Designing a minibinder against an anti-sigma factor antagonist

The target is an anti-sigma factor antagonist from Desulfatibacillum.

Target sequence: MRIHSKQEQDVMILTPMEKNIDASIQDEFKAALVEAIDEGHKKIVLDLSHVKFLDSSGLGVMVSMVKKLSGSGALAFCGIQEQVGQVFSLTRLDRVFNIYPNKNVALDALVSKGPATEGAV

Starting binder sequence: DLDELFDKLFEKAFEDKKNEKFKQAYLDFAEVILDSSPFGTPKELKKIRKELYKAALKFLKQQ

Predicted structure:
Amino acid sequence: MRIHSKQEQDVMILTPMEKNIDASIQDEFKAALVEAIDEGHKKIVLDLSHVKFLDSSGLGVMVSMVKKLSGSGALAFCGIQEQVGQVFSLTRLDRVFNIYPNKNVALDALVSKGPATEGAV
Amino acid sequence: DLDELFDKLFEKAFEDKKNEKFKQAYLDFAEVILDSSPFGTPKELKKIRKELYKAALKFLKQQ
């Protein structure tokens, strides 16, 4: 599974380069997210802009990772294409997930402004 | 219509604006249901939606 990673300030941006997030890559998808969390990343943006298809296996990983970060950080989603958006909407997970139109908006929402912009107040 | 029922359920759930208890419960339901009831087609997704709705409704009735 090809996943691009880029850290911007205190936010890790993960971009899966696969068209399908399904059972065939479920274990690799989960492992990549868990590795980022285990490395100490508390704020993660999952950029889905290349993803055209999502099944229950992929969605289950996303739910598990949102739960894993809910107490200590945040997982945000962006770049939602038609089928993925339909899955999120039909399951109403779009009502509990943090979803943004693109990675720049997601980044702005998650980036800490306290220490750098407010003089560590 | 399940869409209307879902929307009314979520309107009720978020009357307090930030119902973190419901959000966590819903994620718990989704995790269990998605693990036990795989989907790859619209028909299978309809079944999942009903299971999610029933679990969420039961949770809210116990509030």

All structures and binding changes described here are computational predictions, not experimental observations.

1. What happens when the binder takes Phe39→Ala and Arg49→Ser? Phe39, in a loop, rests against target Asp55, Ser56, Leu59 and Val87, and its backbone hydrogen-bonds to Ser56. Arg49, in helix 3, touches target Leu90 and bonds to its backbone, close to target Arg92.

Prediction: The pair is expected to enhance affinity, and this mutant becomes the best design so far. Both smaller residues keep the hydrogen bonds, while binder Ser37 and Lys46 gain contacts with target Ser56 and Leu90, respectively. Removing a positive charge beside Arg92 plausibly relieves repulsion, though neither substitution is tested alone.

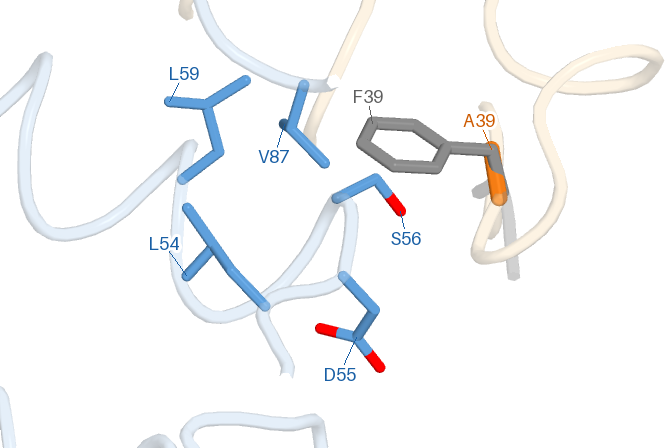
Phe39→Ala near target Asp55, Ser56, Leu59 and Val87, with the old side chain gray, the new one orange and target residues blue. Throughout, dashed lines are the polar contacts of just the one model drawn; the description keeps to bonds found in a majority of the models.

2. How do Leu2→Met and Phe10→Tyr in helix 1 affect binding? Leu2 only grazes target Arg92, whereas Phe10 lies against both Arg92 and Arg95.

Prediction: This mutant is predicted to bind more weakly and is dropped. Tyr10 keeps only Arg92, and binder Asp3 and Phe6 lose their hold on that arginine. The added hydroxyl may shift how helix 1 sits, at a cost that new salt bridges from binder Glu11 do not repay.

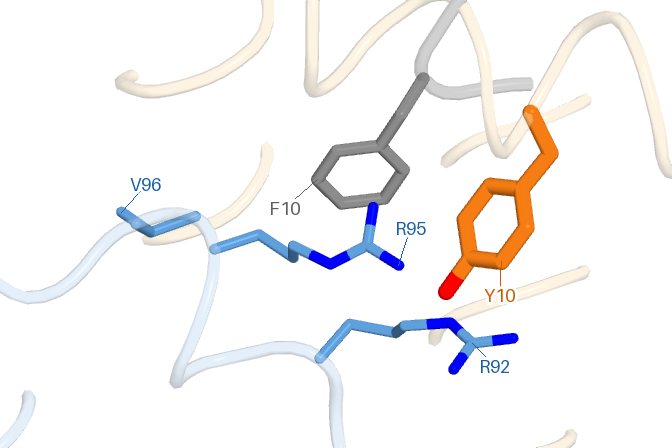
Phe10→Tyr beside target Arg92, Arg95 and Val96.

3. What about Ala30→Phe and Glu31→Asn in helix 2? Ala30 sits against target Val63, and Glu31 forms a hydrogen bond with target Ser64 and a salt bridge with Lys67.

Prediction: Affinity is expected to fall sharply. Phe30 reaches target Leu59, Thr91 and Leu93 as well as Val63, but binder Leu34 loses target Leu59 and Gly60. The shorter, neutral Asn31 makes neither polar link. Both crowding by the ring and the lost charge pair could contribute.

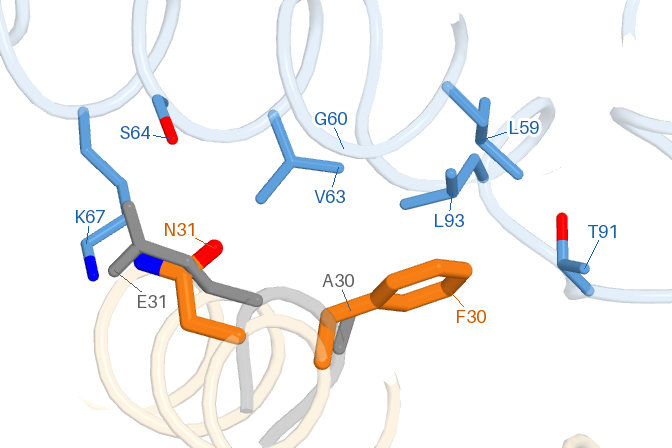
Ala30→Phe and Glu31→Asn among target Leu59, Val63, Ser64, Lys67 and Leu93.

4. Do Tyr26→Gln and Pro38→Asn help or hurt? Tyr26, in helix 2, hydrogen-bonds to the backbone of target Thr91 and contacts Arg92, Leu93 and Val96. Pro38, in the loop, just brushes target Ser56.

Prediction: They are expected to hurt greatly. Gln26 retains only a faint contact with Val96, although the Asn38 backbone gains a bond to Ser56. The likelier cause is the loss of tyrosine, whose ring covers nonpolar surface while positioning a hydroxyl for bonding.

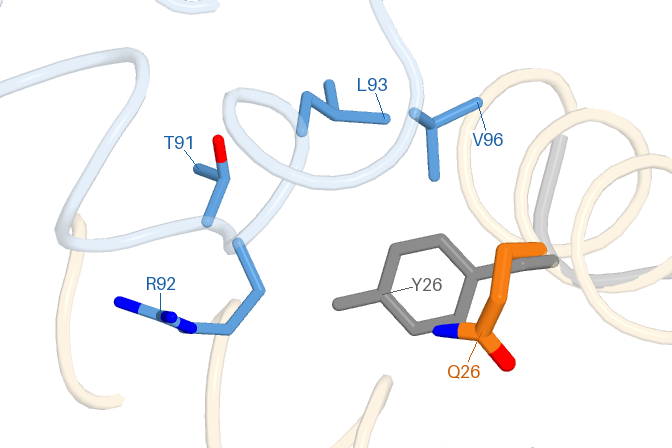
Tyr26→Gln with target Thr91, Arg92, Leu93 and Val96.

5. How does the binder fare with Leu2→Lys and Leu27→Phe? Leu2 hardly reaches target Arg92, while Leu27, in helix 2, nestles among target Val63, Val66, Lys67 and Val96.

Prediction: The combination is predicted to be strongly deleterious. Phe27 adds target Leu93 and Phe97 but leaves Lys67, and binder Leu52 parts from target Thr91. Lys2 makes no lasting contact. The ring may wedge the helices out of place, and a lysine near Arg92 may be unwelcome.

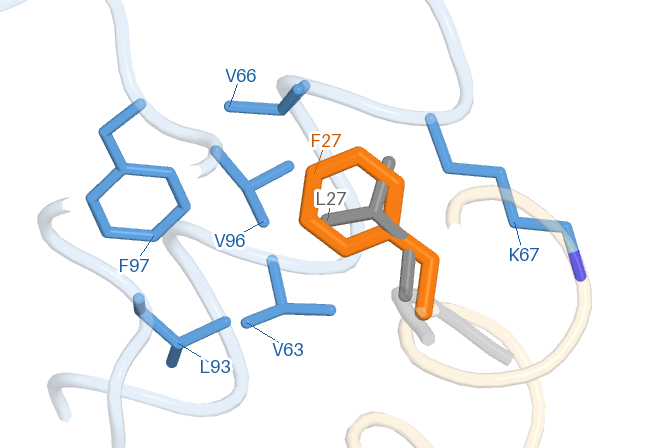
Leu27→Phe among target Val63, Val66, Lys67, Leu93, Val96 and Phe97.

6. What follows from Leu27→Ala with Lys46→Arg? Leu27 contacts three target valines and Lys67, and Lys46, in helix 3, leans on target Leu90.

Prediction: These substitutions are expected to reduce affinity. Ala27 touches only Lys67, and Arg46 scarcely meets Leu90. A methyl group is probably too short to cover the hydrophobic patch formed by the valines.

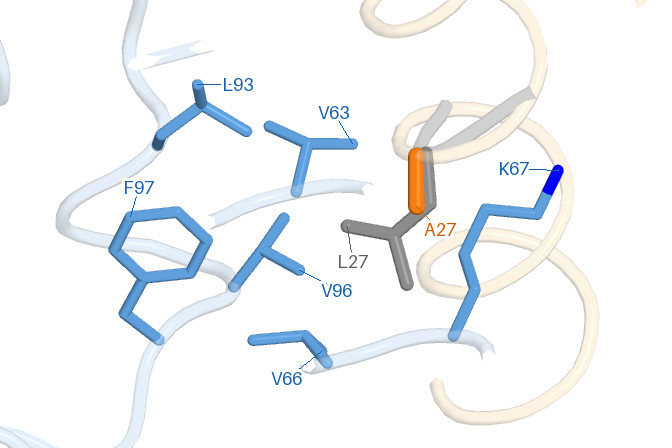
Leu27→Ala facing target Val63, Val66, Lys67 and Val96.

7. What is the effect of combining Phe6→Tyr, Phe10→Leu, Leu27→Ile and Leu34→Thr? Both phenylalanines touch target Arg92, and Phe10 also touches Arg95. Leu27 covers the valine patch, and Leu34, in helix 2, meets target Ser56, Leu59 and Gly60.

Prediction: The mutant is predicted to bind far more weakly. Tyr6 and Leu10 largely disengage, Ile27 loses target Val63 and Val66, and Thr34 loses Gly60. Even leucine's isomer packs differently, suggesting that shape matters alongside hydrophobicity, but the cost cannot be assigned to one substitution.

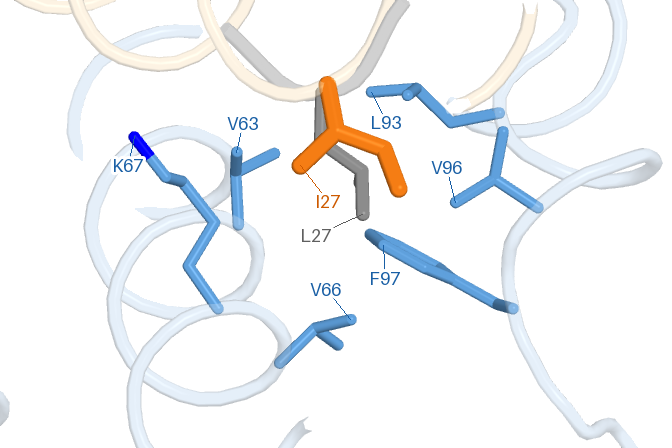
Leu27→Ile beside target Val63, Val66, Lys67 and Val96.

8. Where do Asp3→Asn, Phe10→Tyr, Leu34→Met and Leu45→Val lead? Asp3, in helix 1, forms a salt bridge with target Arg92, which Phe10 also touches. Leu34 lies over target Ser56, Leu59 and Gly60, and Leu45, in helix 3, over Val87 and Leu90.

Prediction: Together they are predicted to be deleterious. Neutral Asn3 gives up the salt bridge, and Tyr10 again misses target Arg95. Met34 loses Ser56, and the shorter Val45 loses Val87. Several small losses may add up here.

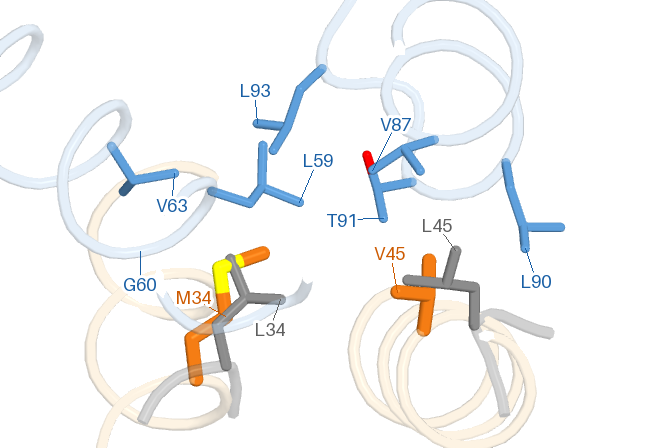
Leu34→Met and Leu45→Val with target Leu59, Gly60, Val87 and Leu90.

9. How does binding respond to Asp3→Trp and Pro42→Leu? Asp3 pairs with target Arg92, and Pro42, early in helix 3, lightly touches target Gln86 and Leu90.

Prediction: A large drop in affinity is expected. Trp3 contacts target Thr91 instead, Leu42 finds no stable partner, and binder Ser37 and Ala39 lose their hydrogen bonds to target Ser56. The rigid proline may help position that loop, or the bulky tryptophan may displace the binder.

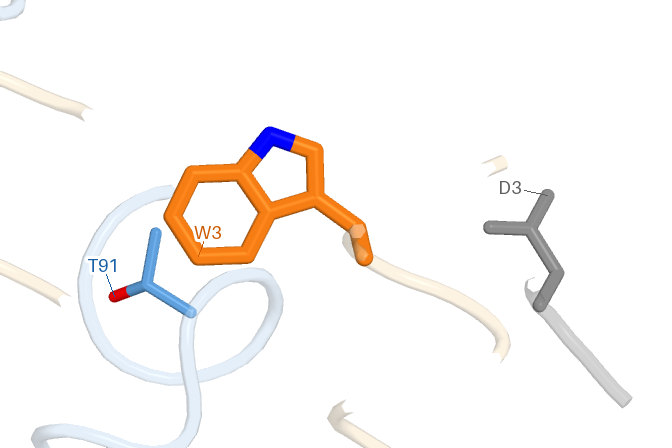
Asp3→Trp near target Thr91, with the old binder superimposed on the new pose.

10. What do Ala30→Thr and Ser37→Ala do? Ala30 touches target Val63, and the backbone of Ser37 bonds to target Ser56.

Prediction: The pair is expected to hurt binding. Thr30 keeps Val63 and adds target Leu93, while Ala37 loses the hydrogen bond. That loss, or the cost of placing a hydroxyl among nonpolar side chains, could explain the result.

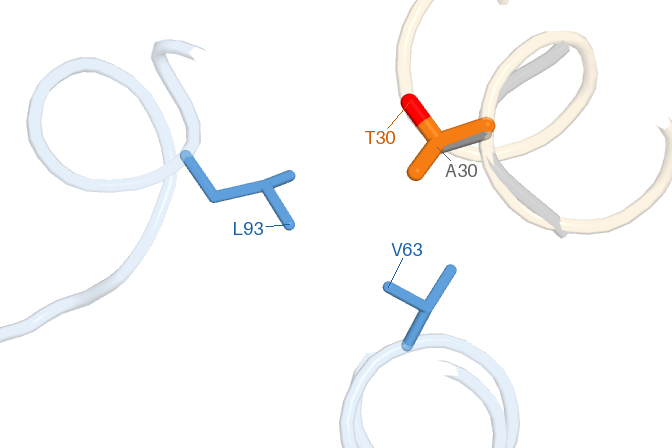
Ala30→Thr next to target Val63 and Leu93.

11. Is binding tighter or weaker with Phe6→Trp and Ala30→Val? Phe6 lies along target Arg92, and Ala30 faces target Val63.

Prediction: This mutant is predicted to bind more weakly. Trp6 still meets Arg92, but Val30 trades Val63 for target Leu93, and binder Leu34 slips off target Gly60. With phenylalanine, threonine and valine all appearing in poorer mutants, position 30 seems to have little spare room, although each came with another substitution.

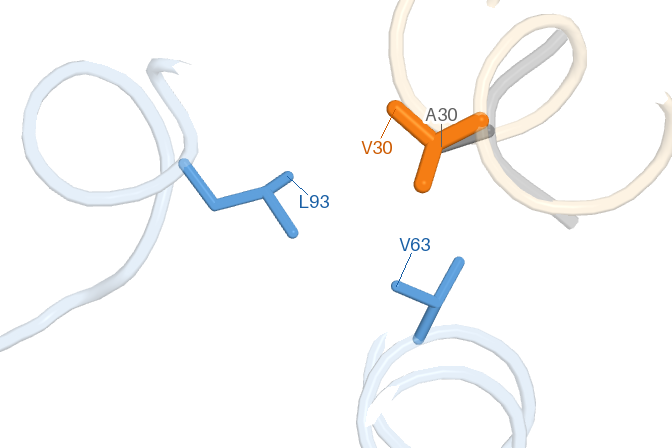
Ala30→Val next to target Val63 and Leu93.

12. What comes of Gln24→Met and Leu45→Phe? Gln24, in helix 2, only skims target Ser70, while Leu45 contacts target Val87 and Leu90.

Prediction: The substitutions are predicted to be beneficial, and both enter the best design so far. Phe45 keeps the old contacts and extends to target Asp55, Ser56 and Thr91, while binder Pro42 settles against target Gln86. Met24 stays peripheral, so the likelier explanation is that the ring fills space that leucine leaves open.

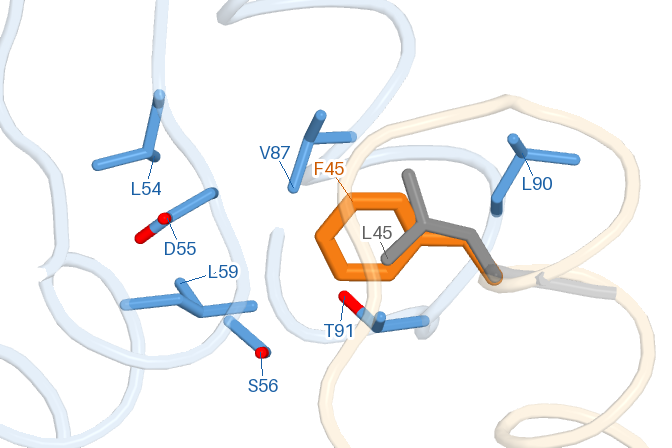
Leu45→Phe among target Asp55, Ser56, Val87, Leu90 and Thr91.

13. How do Leu2→Lys, Leu34→Thr, Ala39→Tyr and Phe45→Gln work out? Leu2 is at the fringe near target Arg92. Leu34, Ala39 and Phe45 converge on target Ser56, with Ala39 bonding through its backbone and Phe45 spanning across to target Val87 and Leu90.

Prediction: They are expected to reduce affinity severely. Tyr39 loses the backbone bonds and touches target Ala23, while Gln45 exchanges broad packing for a hydrogen bond to the backbone of target Leu54. Thr34 leaves Ser56, and Lys2 is unengaged. The new polar link probably cannot replace the close fit around Ser56.

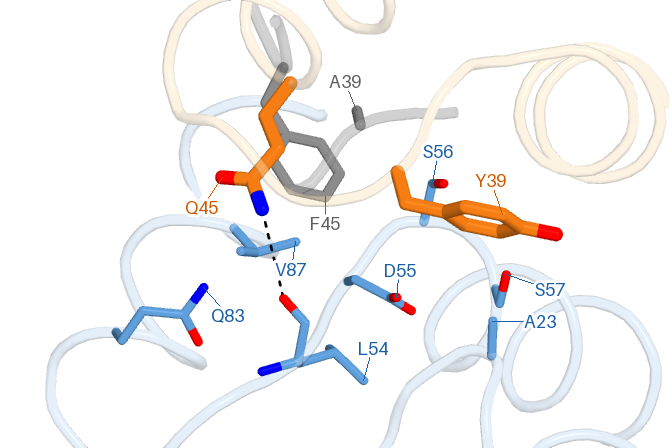
Phe45→Gln and Ala39→Tyr with target Ala23, Leu54, Asp55, Ser56 and Val87.

14. What results from Asp3→Glu, Phe6→Ile, Asn19→Leu and Pro38→Asn? Asp3 and Phe6 engage target Arg92, Asn19 in helix 2 has no lasting target contact, and Pro38 grazes target Ser56.

Prediction: The mutant is predicted to bind more tightly and becomes the best design so far. Glu3 hydrogen-bonds to target Ser89 and lies against Leu90 and Arg92. Ile6 keeps Arg92, and binder Asp7 now forms salt bridges with target Arg92 and Arg95. Leu19 and Asn38 add no contacts, so glutamate's longer reach and a resettled helix 1 may be responsible. The tolerance of Asn38 here also points to Tyr26→Gln as the problem in mutant 4.

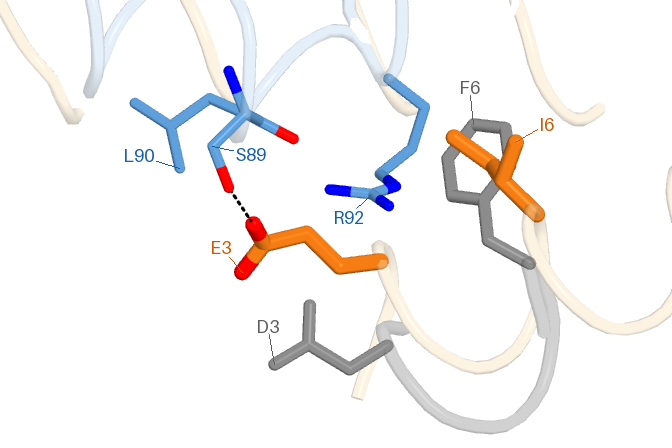
Asp3→Glu and Phe6→Ile beside target Ser89, Leu90 and Arg92.

15. What if the binder carries Phe10→Gly and Lys23→Ile? Phe10 now rests on target Arg95 and Val96, and Lys23, in helix 2, also meets Val96.

Prediction: The pair is predicted to be highly deleterious. Gly10 has no steady contact, Ile23 hardly reaches Val96, and binder Glu3 loses its bond to target Ser89. Uncovering Val96 is probably costly, and flexible glycine may also destabilize helix 1.

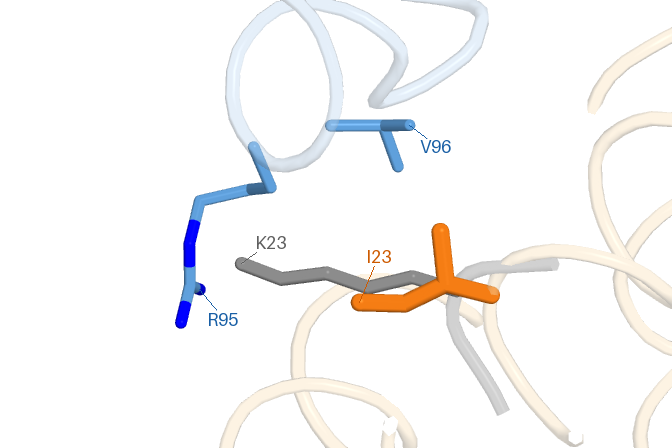
Lys23→Ile near target Arg95 and Val96.

16. How do Leu34→His, Ser37→Gly, Ala39→Asp and Lys46→Asn change binding? Leu34 covers target Ser56, Leu59 and Gly60, the backbones of Ser37 and Ala39 bond to Ser56, and Lys46 touches target Leu90.

Prediction: The set is expected to hurt and is not kept. All four new residues make only glancing contacts, and those bonds to Ser56 disappear. A new backbone bond from binder Gly40 to target Gln83 apparently does not make up for the looser fit.

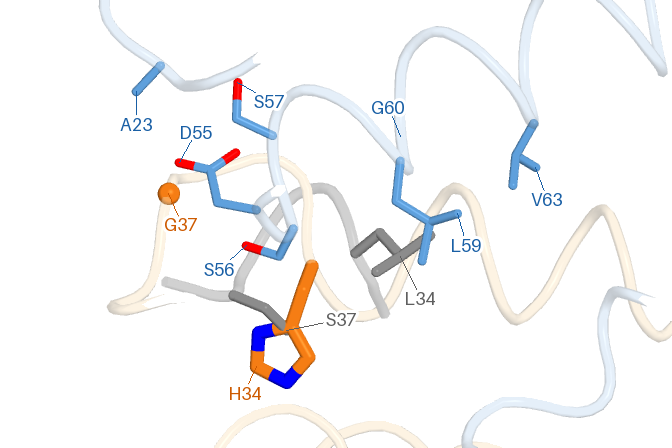
Leu34→His and Ser37→Gly with target Asp55, Ser56, Leu59 and Gly60.

The best design overall is mutant 14, which is predicted to bind far more tightly than the starting binder. It carries Asp3→Glu, Phe6→Ile, Asn19→Leu, Gln24→Met, Pro38→Asn, Phe39→Ala, Leu45→Phe and Arg49→Ser.

Final binder sequence: DLEELIDKLFEKAFEDKKLEKFKMAYLDFAEVILDSSNAGTPKEFKKISKELYKAALKFLKQQ

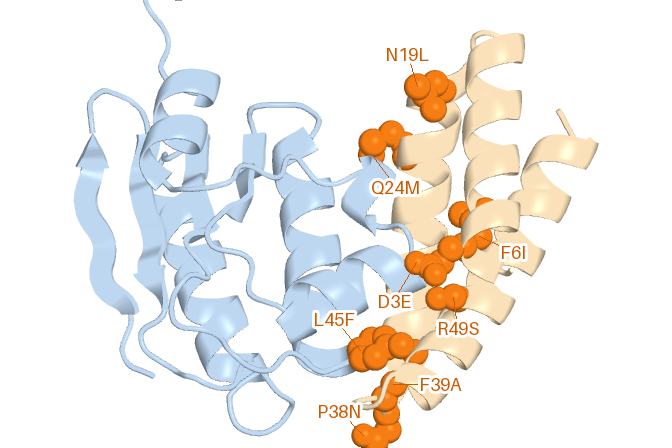
The final complex, with the target pale blue, the binder pale orange and side chains that differ from the start shown as orange spheres.

What does this target want from a binder? Since substitutions always come in groups here, the preferences at single positions are inferences. Along helix 2, the predictions favor a closely fitted hydrophobic face: Leu27 on target Val63, Val66 and Val96, a small Ala30, and Leu34 over target Leu59 and Gly60. Polar links flank this face, from Tyr26 to the backbone of target Thr91 and from Glu31 to target Ser64 and Lys67.

Near target Arg92 and Arg95, the predictions favor acidic side chains at binder positions 3 and 7, phenylalanine at 10 and a small neutral residue at 49. Around target Ser56, they favor a loop that bonds through its backbone, with alanine at binder position 39 and an aromatic ring nearby at 45. They disfavor enlarging Ala30, replacing Phe10, Tyr26, Leu27 or Leu34, disturbing the loop's hydrogen bonds, and placing positive charge beside target Arg92.